Scientist: The target is TusD, a sulfurtransferase complex subunit from Buchnera aphidicola.

Target sequence: MKYMLVITGPIYGNQNAITGLLFARNLFSSGNNISSIFFYCNGVTNANINYSPDYNEFNLLQAWIDLHKKFRVKLKICTSAALRRGVISNKKKNMNQISIHFQFIGLIEIVQEMKNCDRIIQF

Starting minibinder: SFYDDLPEEDKEFLVDFYRNVIEPYLGIKLKTRDEILDWFEKQGIFAFPYKDPASMKKLKARLKKLENQ

Predicted structure:
């Protein structure tokens, strides 16, 4: 089965993004494919490099990056949702808020990618 | 309920995910399929099988609602 995961849960504040990560790990361990993981709504906060958990807290941002590196799954962040929430780079201040492992995408393009998936799960 | 219209294959997939992954992770045992599906609904987690013609409409409506709070 070929999946797309839509993460709307924030990096901090509820369990939905973590549940999405566990779901992605389970899919890969069972021989399924994930075309991309799409971060929308409050889910765009998952890409913020200024997220700084304490030493003994689970680092969800690093977990997304590790998943991407291990399985080559694409991490895609909605451009407009990120802009609306101020999750952007300020080039003049050299203040990049978004991890380089995430790529921007528009809603029209991601909807076209959904056509190649068997299931879409929104977290 | 949103899950009442979901195909049986997709319901069983979510149930299997809960029992194999979520239950060991959270330690919360749910006895019936309906309790497990209710848990997903209460979390706001939804599956959209693409072969269902209404799935993209439902997904787009859901995402618009979430973005507008």
């Amino acid at each position: 089965m070929k999946y797309m995961l839509v993460i709307t849960g924030p990096i901090y504040g509820n369990q939905n993004a973590i549940t999405g990560l566990l779901f992605a790990r389970n899919l890969f361990s069972s021989g399924n494919n994930i075309s991309s993981i799409f971060f929308y709504c409050n889910g765009v906060t998952n890409a913020n490099i200024n997220y700084s958990p304490d030493y003994n807290e689970f680092n969800l941002l690093q977990a997304w990056i590790d998943l991407h590196k291990k399985f080559r799954v694409k991490l895609k962040i909605c451009t407009s949702a990120a802009l609306r929430r101020g999750v952007i780079s300020n080039k003049k201040k050299n203040m990049n808020q978004i991890s380089i492992h995430f790529q921007f995408i528009g809603l029209i393009e991601i909807v076209q990618e959904m056509k190649n998936c068997d299931r879409i799960i929104q977290f | 309920s949103f899950y009442d219209d979901l195909p049986e294959e997709d319901k069983e997939f979510l149930v299997d995910f809960y029992r194999n992954v979520i239950e060991p992770y959270l330690g919360i045992k749910l006895k019936t399929r309906d309790e497990i599906l209710d848990w997903f609904e209460k979390q706001g987690i939804f599956a959209f099988p693409y072969k269902d013609p209404a799935s993209m409409k439902k997904l787009k409506a859901r995402l618009k609602k979430l973005e507008n709070q």

Colleague: All structures here are computed, and changes in binding reflect how a prediction model scores each variant's interface, not measurements.

Scientist: The first candidate is L63F. In the binder's third helix, Leu63 rests against target Tyr40. What happens?

Colleague: It is predicted to be neutral, so the starting design remains the parent. The ring trades Tyr40 for target Val6 and Met114, perhaps an even exchange of hydrophobic contacts.

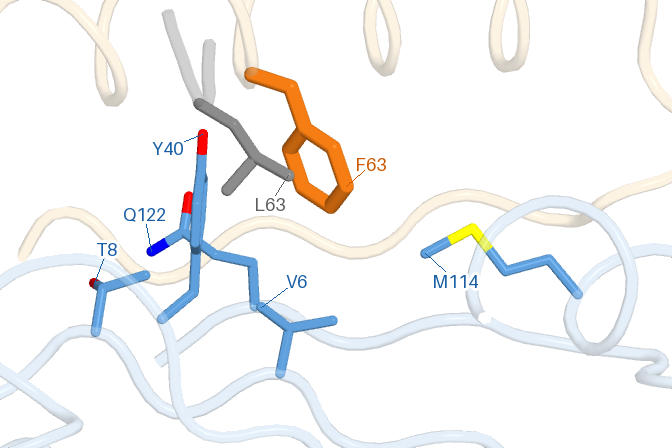
L63F near target Val6, Tyr40 and Met114, with the old side chain gray, the new one orange and target residues blue. Here and below, any dashes link polar atoms that lie close in one sampled model; the text goes by what most predictions agree on, which may be fewer bonds.

Scientist: And F46Y? Phe46, in the binder's strand, forms a backbone hydrogen bond with target Gln122.

Colleague: That candidate is superior by the score and becomes the parent. Tyr46 keeps the bond and adds no contact, while binder Phe17 loses touch with target Thr19. The contacts don't explain the gain.

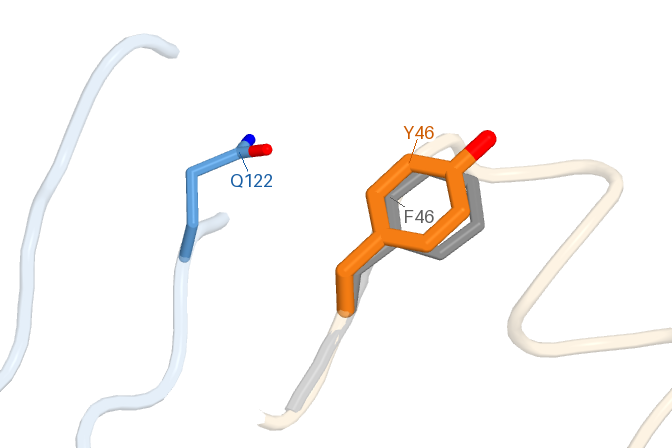
F46Y beside target Gln122.

Scientist: Y50V is in the loop after that strand. Tyr50 touches target Lys115 and Asp118, and their backbones bond at Asp118.

Colleague: Valine gives a better predicted binder and is carried forward. It retains those interactions and also meets target Cys117, Arg119 and Ile120. A compact, branched side chain probably nestles closer to the target's strand.

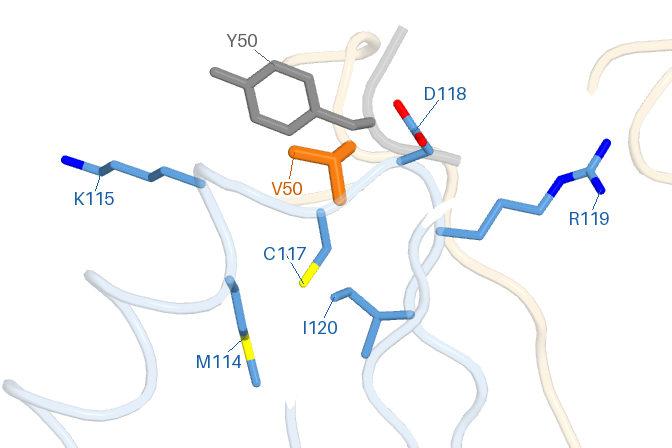
Y50V with target Lys115, Cys117, Asp118, Arg119 and Ile120.

Scientist: What about L63A, shortening the leucine that lies against target Tyr40?

Colleague: It is predicted to be deleterious, and the parent stays. Alanine still reaches Tyr40, but binder Glu67 loses a backbone hydrogen bond to target Arg84. A lone methyl group likely leaves this hydrophobic space underfilled.

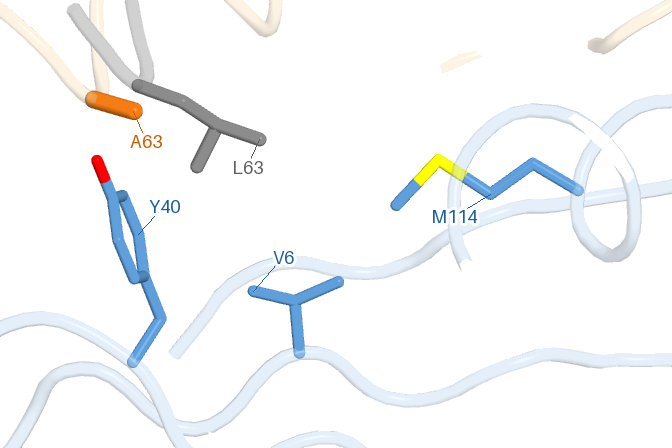
L63A with target Val6, Tyr40 and Met114.

Scientist: L63N puts an amide in place of that same leucine beside target Tyr40.

Colleague: This scores far below the parent and is dropped. Asn63 touches Tyr40 and hydrogen-bonds to target Gln122, but binder Gly44 loses its bond to Gln122, and binder Ile45 leaves target Asn16. Burying a polar group here may cost more than the new bond repays.

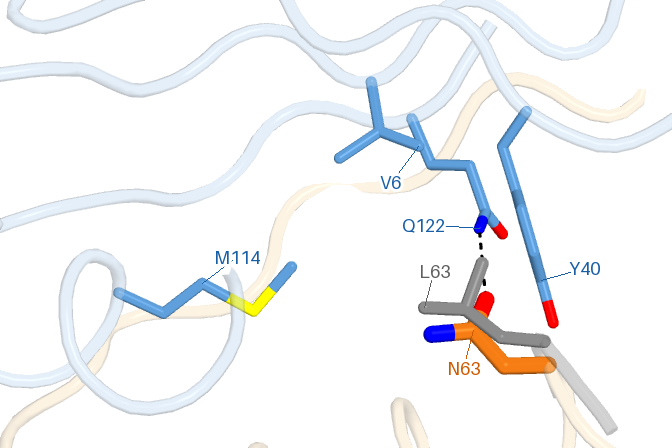
L63N among target Val6, Tyr40, Met114 and Gln122.

Scientist: In the binder's first helix, Glu9 only grazes target Arg119. How does E9D fare?

Colleague: It is predicted to be tolerated, without displacing the parent. Aspartate is just as marginal a neighbour to Arg119, so the acid's length seems unimportant.

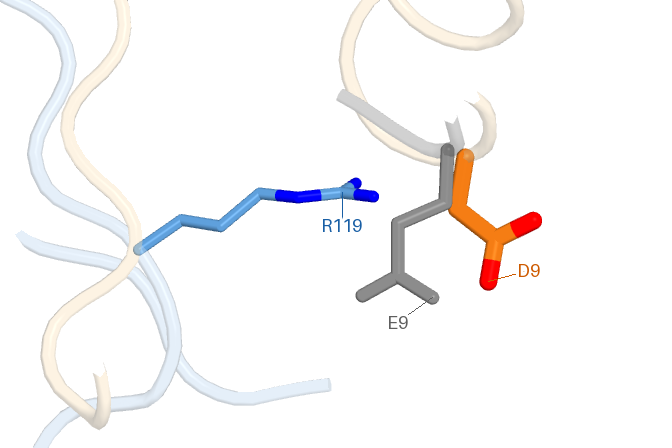
E9D near target Arg119.

Scientist: Further along that helix, Val21 sits against target Leu22 and Asn26. What does V21L do?

Colleague: The candidate is inferior by the score, so valine stays. Leucine keeps Asn26 but loses Leu22. The longer side chain may fit less neatly against the target's helix.

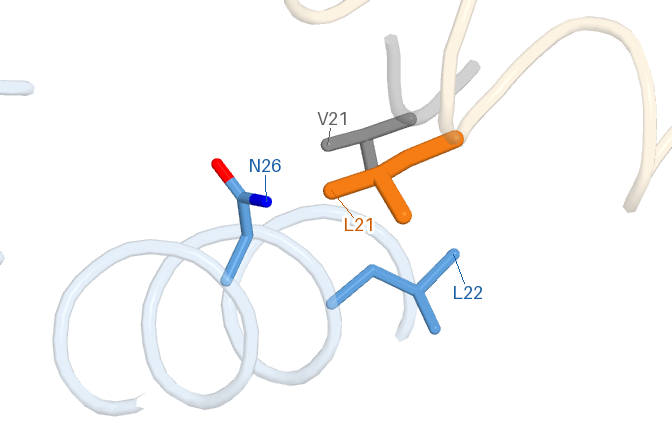
V21L with target Leu22 and Asn26.

Scientist: Now L66F, in the binder's third helix, where Leu66 contacts target Thr8.

Colleague: It scores level with the parent and isn't kept. The ring adds target Tyr40, Cys41 and Gln122, while binder Glu67 loses its salt bridge to target Arg84. Gains and losses may cancel.

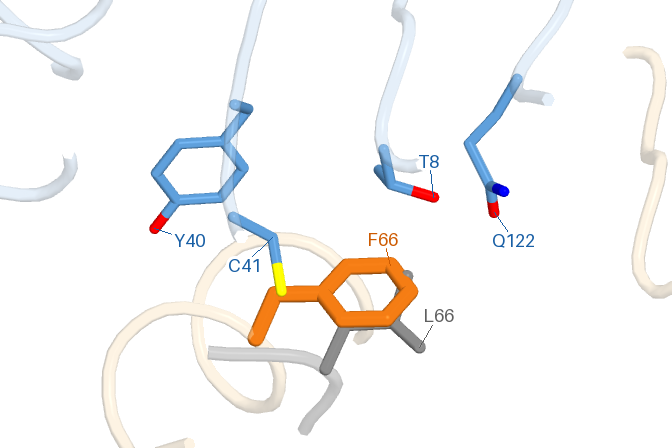
L66F with target Thr8, Tyr40, Cys41 and Gln122.

Scientist: And L66H, replacing that leucine by target Thr8 with a more polar ring?

Colleague: The mutation is predicted to be neutral, leaving leucine in place. Histidine moves from Thr8 to target Tyr40 and Cys41, and binder Gly44 and Arg62 lose their hydrogen bonds to target Gln122. Position 66 appears permissive. Losing the Gly44 bond probably isn't enough to explain L63N, either.

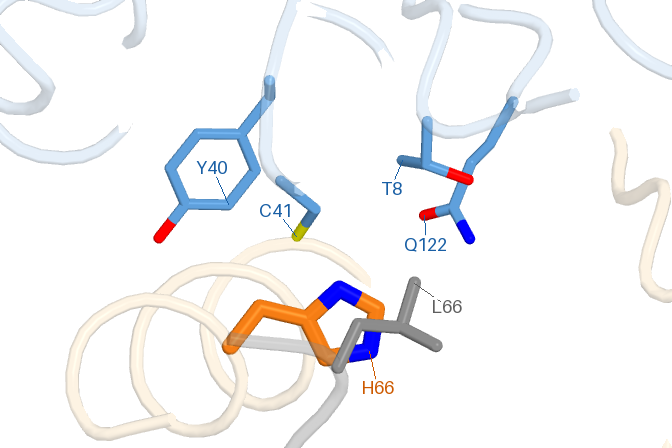
L66H with target Thr8, Tyr40, Cys41 and Gln122.

Scientist: Phe17, in the binder's first helix, leans on target Phe23. What comes of F17Y?

Colleague: It is neither a better nor a poorer predicted binder, so the parent holds. Tyrosine keeps Phe23 and extends to target Asn26 and Leu27, while binder Met56 loses target Met114. The extra reach seems to bring little.

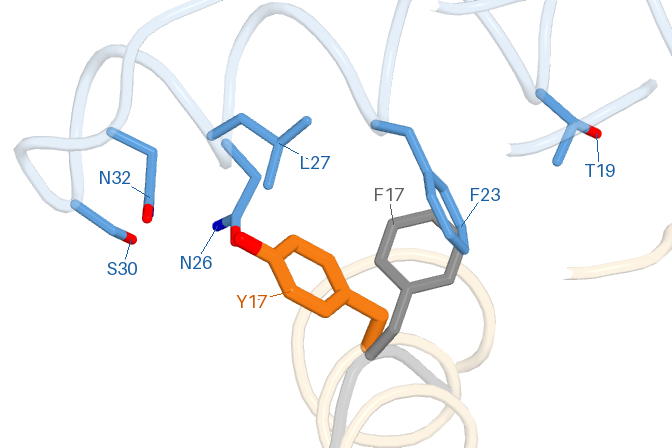
F17Y near target Phe23, Asn26 and Leu27.

Scientist: E9H removes the negative charge from the glutamate that skims target Arg119.

Colleague: The score is about the same, and Glu9 stays. Histidine also hardly meets Arg119. Taken with E9D, this suggests that the position contributes little.

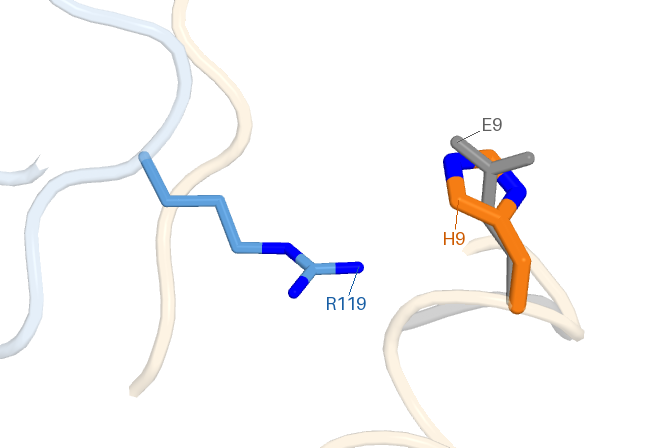
E9H near target Arg119.

Scientist: What about N68S? Asn68, near the binder's C-terminus, brushes target Arg84.

Colleague: It is predicted to be tolerated but isn't adopted. Serine makes no lasting target contact, and there was probably little to lose.

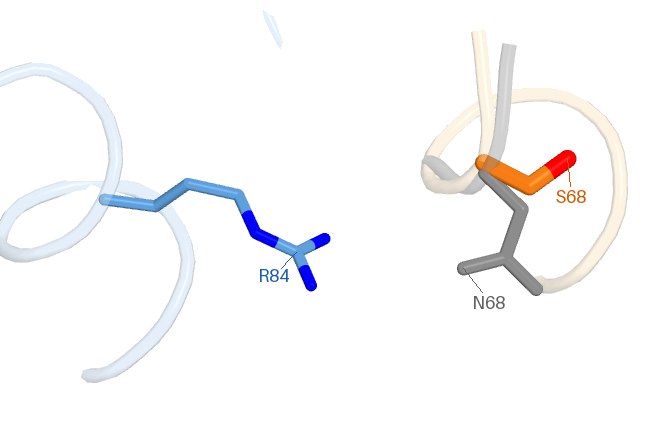
N68S near target Arg84.

Scientist: F17W enlarges the ring that rests on target Phe23.

Colleague: This candidate scores alongside the parent, which remains. Tryptophan touches target Thr19, Phe23 and Asn26, but binder Val21, Ile45 and Met56 lose target Leu22, Asn16 and Met114, respectively. The bulk seems to be accommodated at some expense elsewhere.

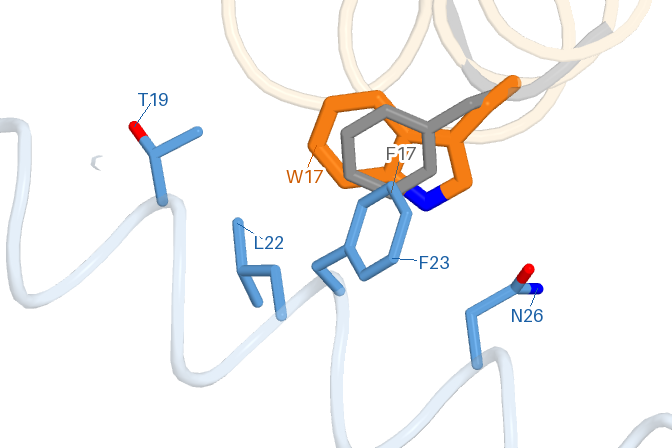
F17W with target Thr19, Leu22, Phe23 and Asn26.

Scientist: Binder Glu67, late in the third helix, touches target Tyr40, Cys41 and Arg84. It has a backbone hydrogen bond to Arg84 and salt bridges with Arg84 and Arg85. What does E67D do?

Colleague: It is predicted to be neutral, and glutamate is retained. Aspartate gives up Cys41 and Arg85, but keeps both bonds to Arg84 and gains a hydrogen bond to Tyr40. Either acid seems to suit this positively charged patch.

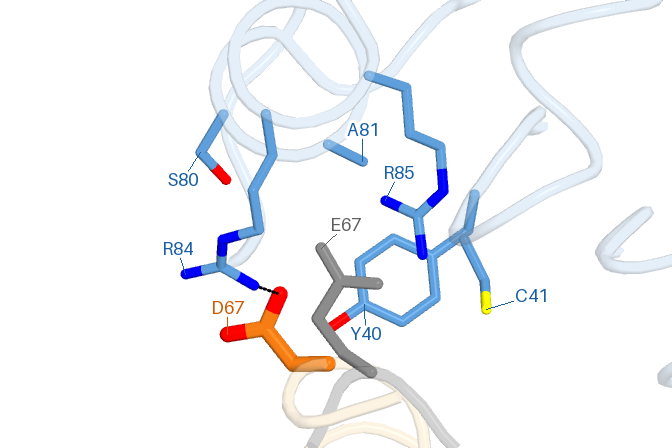
E67D with target Tyr40, Cys41, Arg84 and Arg85.

Scientist: In the same helix, Leu59 lies against target Met114 and Ile120. How about L59V?

Colleague: Neither is superior by the score, so the parent stands. Valine keeps only Met114, while binder Met56 gains target Lys115 and binder Lys60 gains target Val111. Those contacts may compensate, though Lys60 also nears the like charge of Lys115.

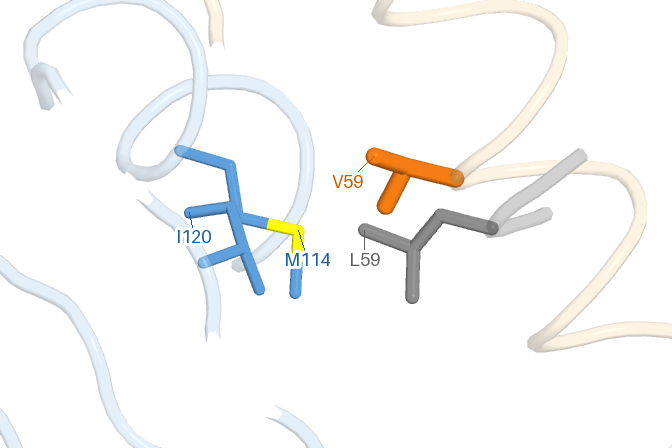
L59V with target Met114 and Ile120.

Scientist: F17V takes away the aromatic ring facing target Phe23.

Colleague: Even that is predicted to be tolerated, though it isn't kept. Valine still touches Phe23, with some contacts lost elsewhere, including binder Glu67's salt bridge to target Arg84. Every variant at 17 preserves the Phe23 contact, which may matter more than size.

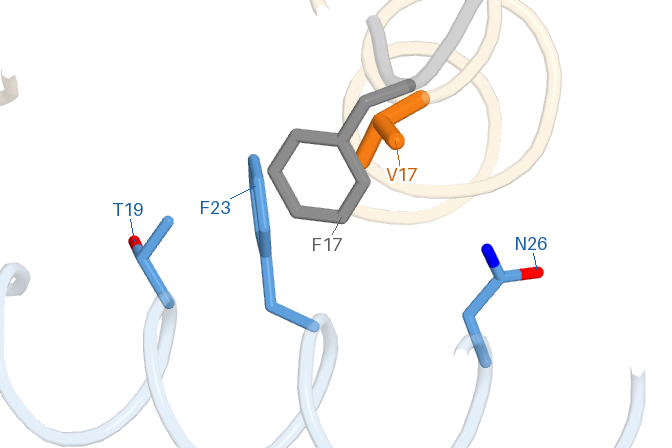
F17V with target Thr19, Phe23 and Asn26.

Scientist: What does L63F do in the current parent, where Leu63 still meets target Tyr40?

Colleague: It again scores about level, and leucine stays. This time the ring keeps Tyr40 and adds target Val6, Leu107 and Met114, while binder Glu67 loses its nonpolar contact with Tyr40. Leucine apparently fills the site well enough.

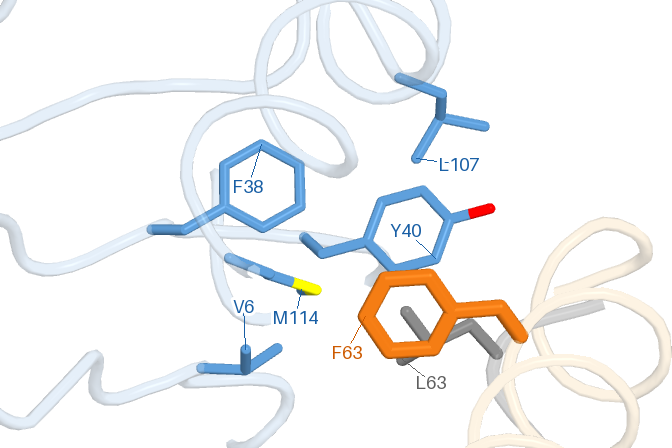
L63F among target Val6, Phe38, Tyr40, Leu107 and Met114.

Scientist: D5N alters an early binder loop, where Asp5 has no persistent contact with the target.

Colleague: The mutation is predicted to be neutral and isn't carried forward. Asparagine makes no stable contact either, so the charge is probably too remote to matter.

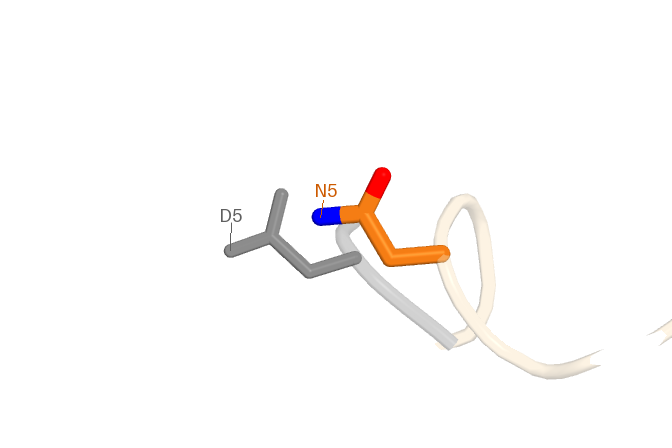
D5N, with no target residue close enough to draw.

Scientist: And P49V? Pro49, in the binder's strand, lightly touches target Asp118 and Arg119.

Colleague: It is predicted to be advantageous and becomes the parent. Val49 settles against Arg119. Binder Asp10, Leu14 and Phe17 gain contacts with target Arg119, Phe23 and Thr19, respectively, although binder Phe13 loses target Tyr3 and Arg119, and binder Val21 loses target Asn26. Valine suits strands better than proline does, which may help the two chains pair.

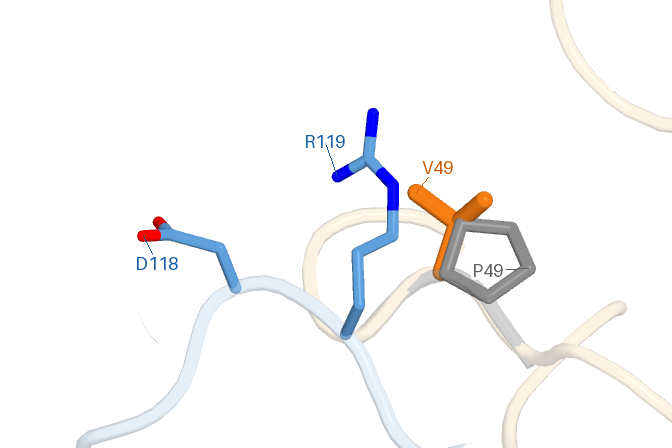
P49V with target Asp118 and Arg119.

Scientist: Which design comes out best overall?

Colleague: The one carrying F46Y, Y50V and P49V. It scores far above the start, and its interface is predicted with confidence.

Final sequence: SFYDDLPEEDKEFLVDFYRNVIEPYLGIKLKTRDEILDWFEKQGIYAFVVKDPASMKKLKARLKKLENQ

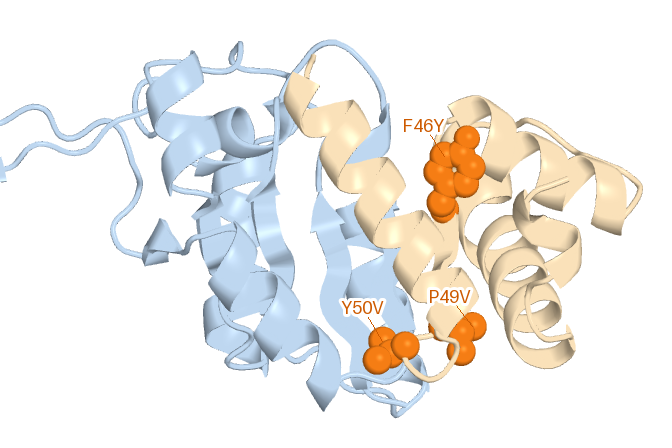
The final complex, with the target pale blue, the binder pale orange and side chains that differ from the start as orange spheres.

Scientist: So what does this target want from a binder?

Colleague: The predictions favor a strand paired with the target's C-terminal strand, with backbone bonds from binder positions 46, 48 and 50 to target Gln122, Ile120 and Asp118. All the gains lie along this stretch: tyrosine at 46, for unclear reasons, and compact, branched valines at 49 and 50.

Hydrophobic side chains flank that pairing. In the binder's first helix, Phe13, Leu14 and Phe17 cover target Phe23, and Val21 and Tyr25 meet target Leu22. In the third, Met56 and Leu59 meet target Met114, and position 63 needs a sizeable hydrophobic residue, leucine or phenylalanine, near target Tyr40. Binder Asp10 forms a salt bridge with target Arg119, though its importance is untested, and either acid serves at 67 near target Arg84.

Binder positions 5, 9, 17, 59, 66 and 68 tolerate the substitutions tried, and extra contacts alone don't ensure a better score. The predictions argue against leucine at 21, alanine at 63 and, most strongly, polar asparagine at 63.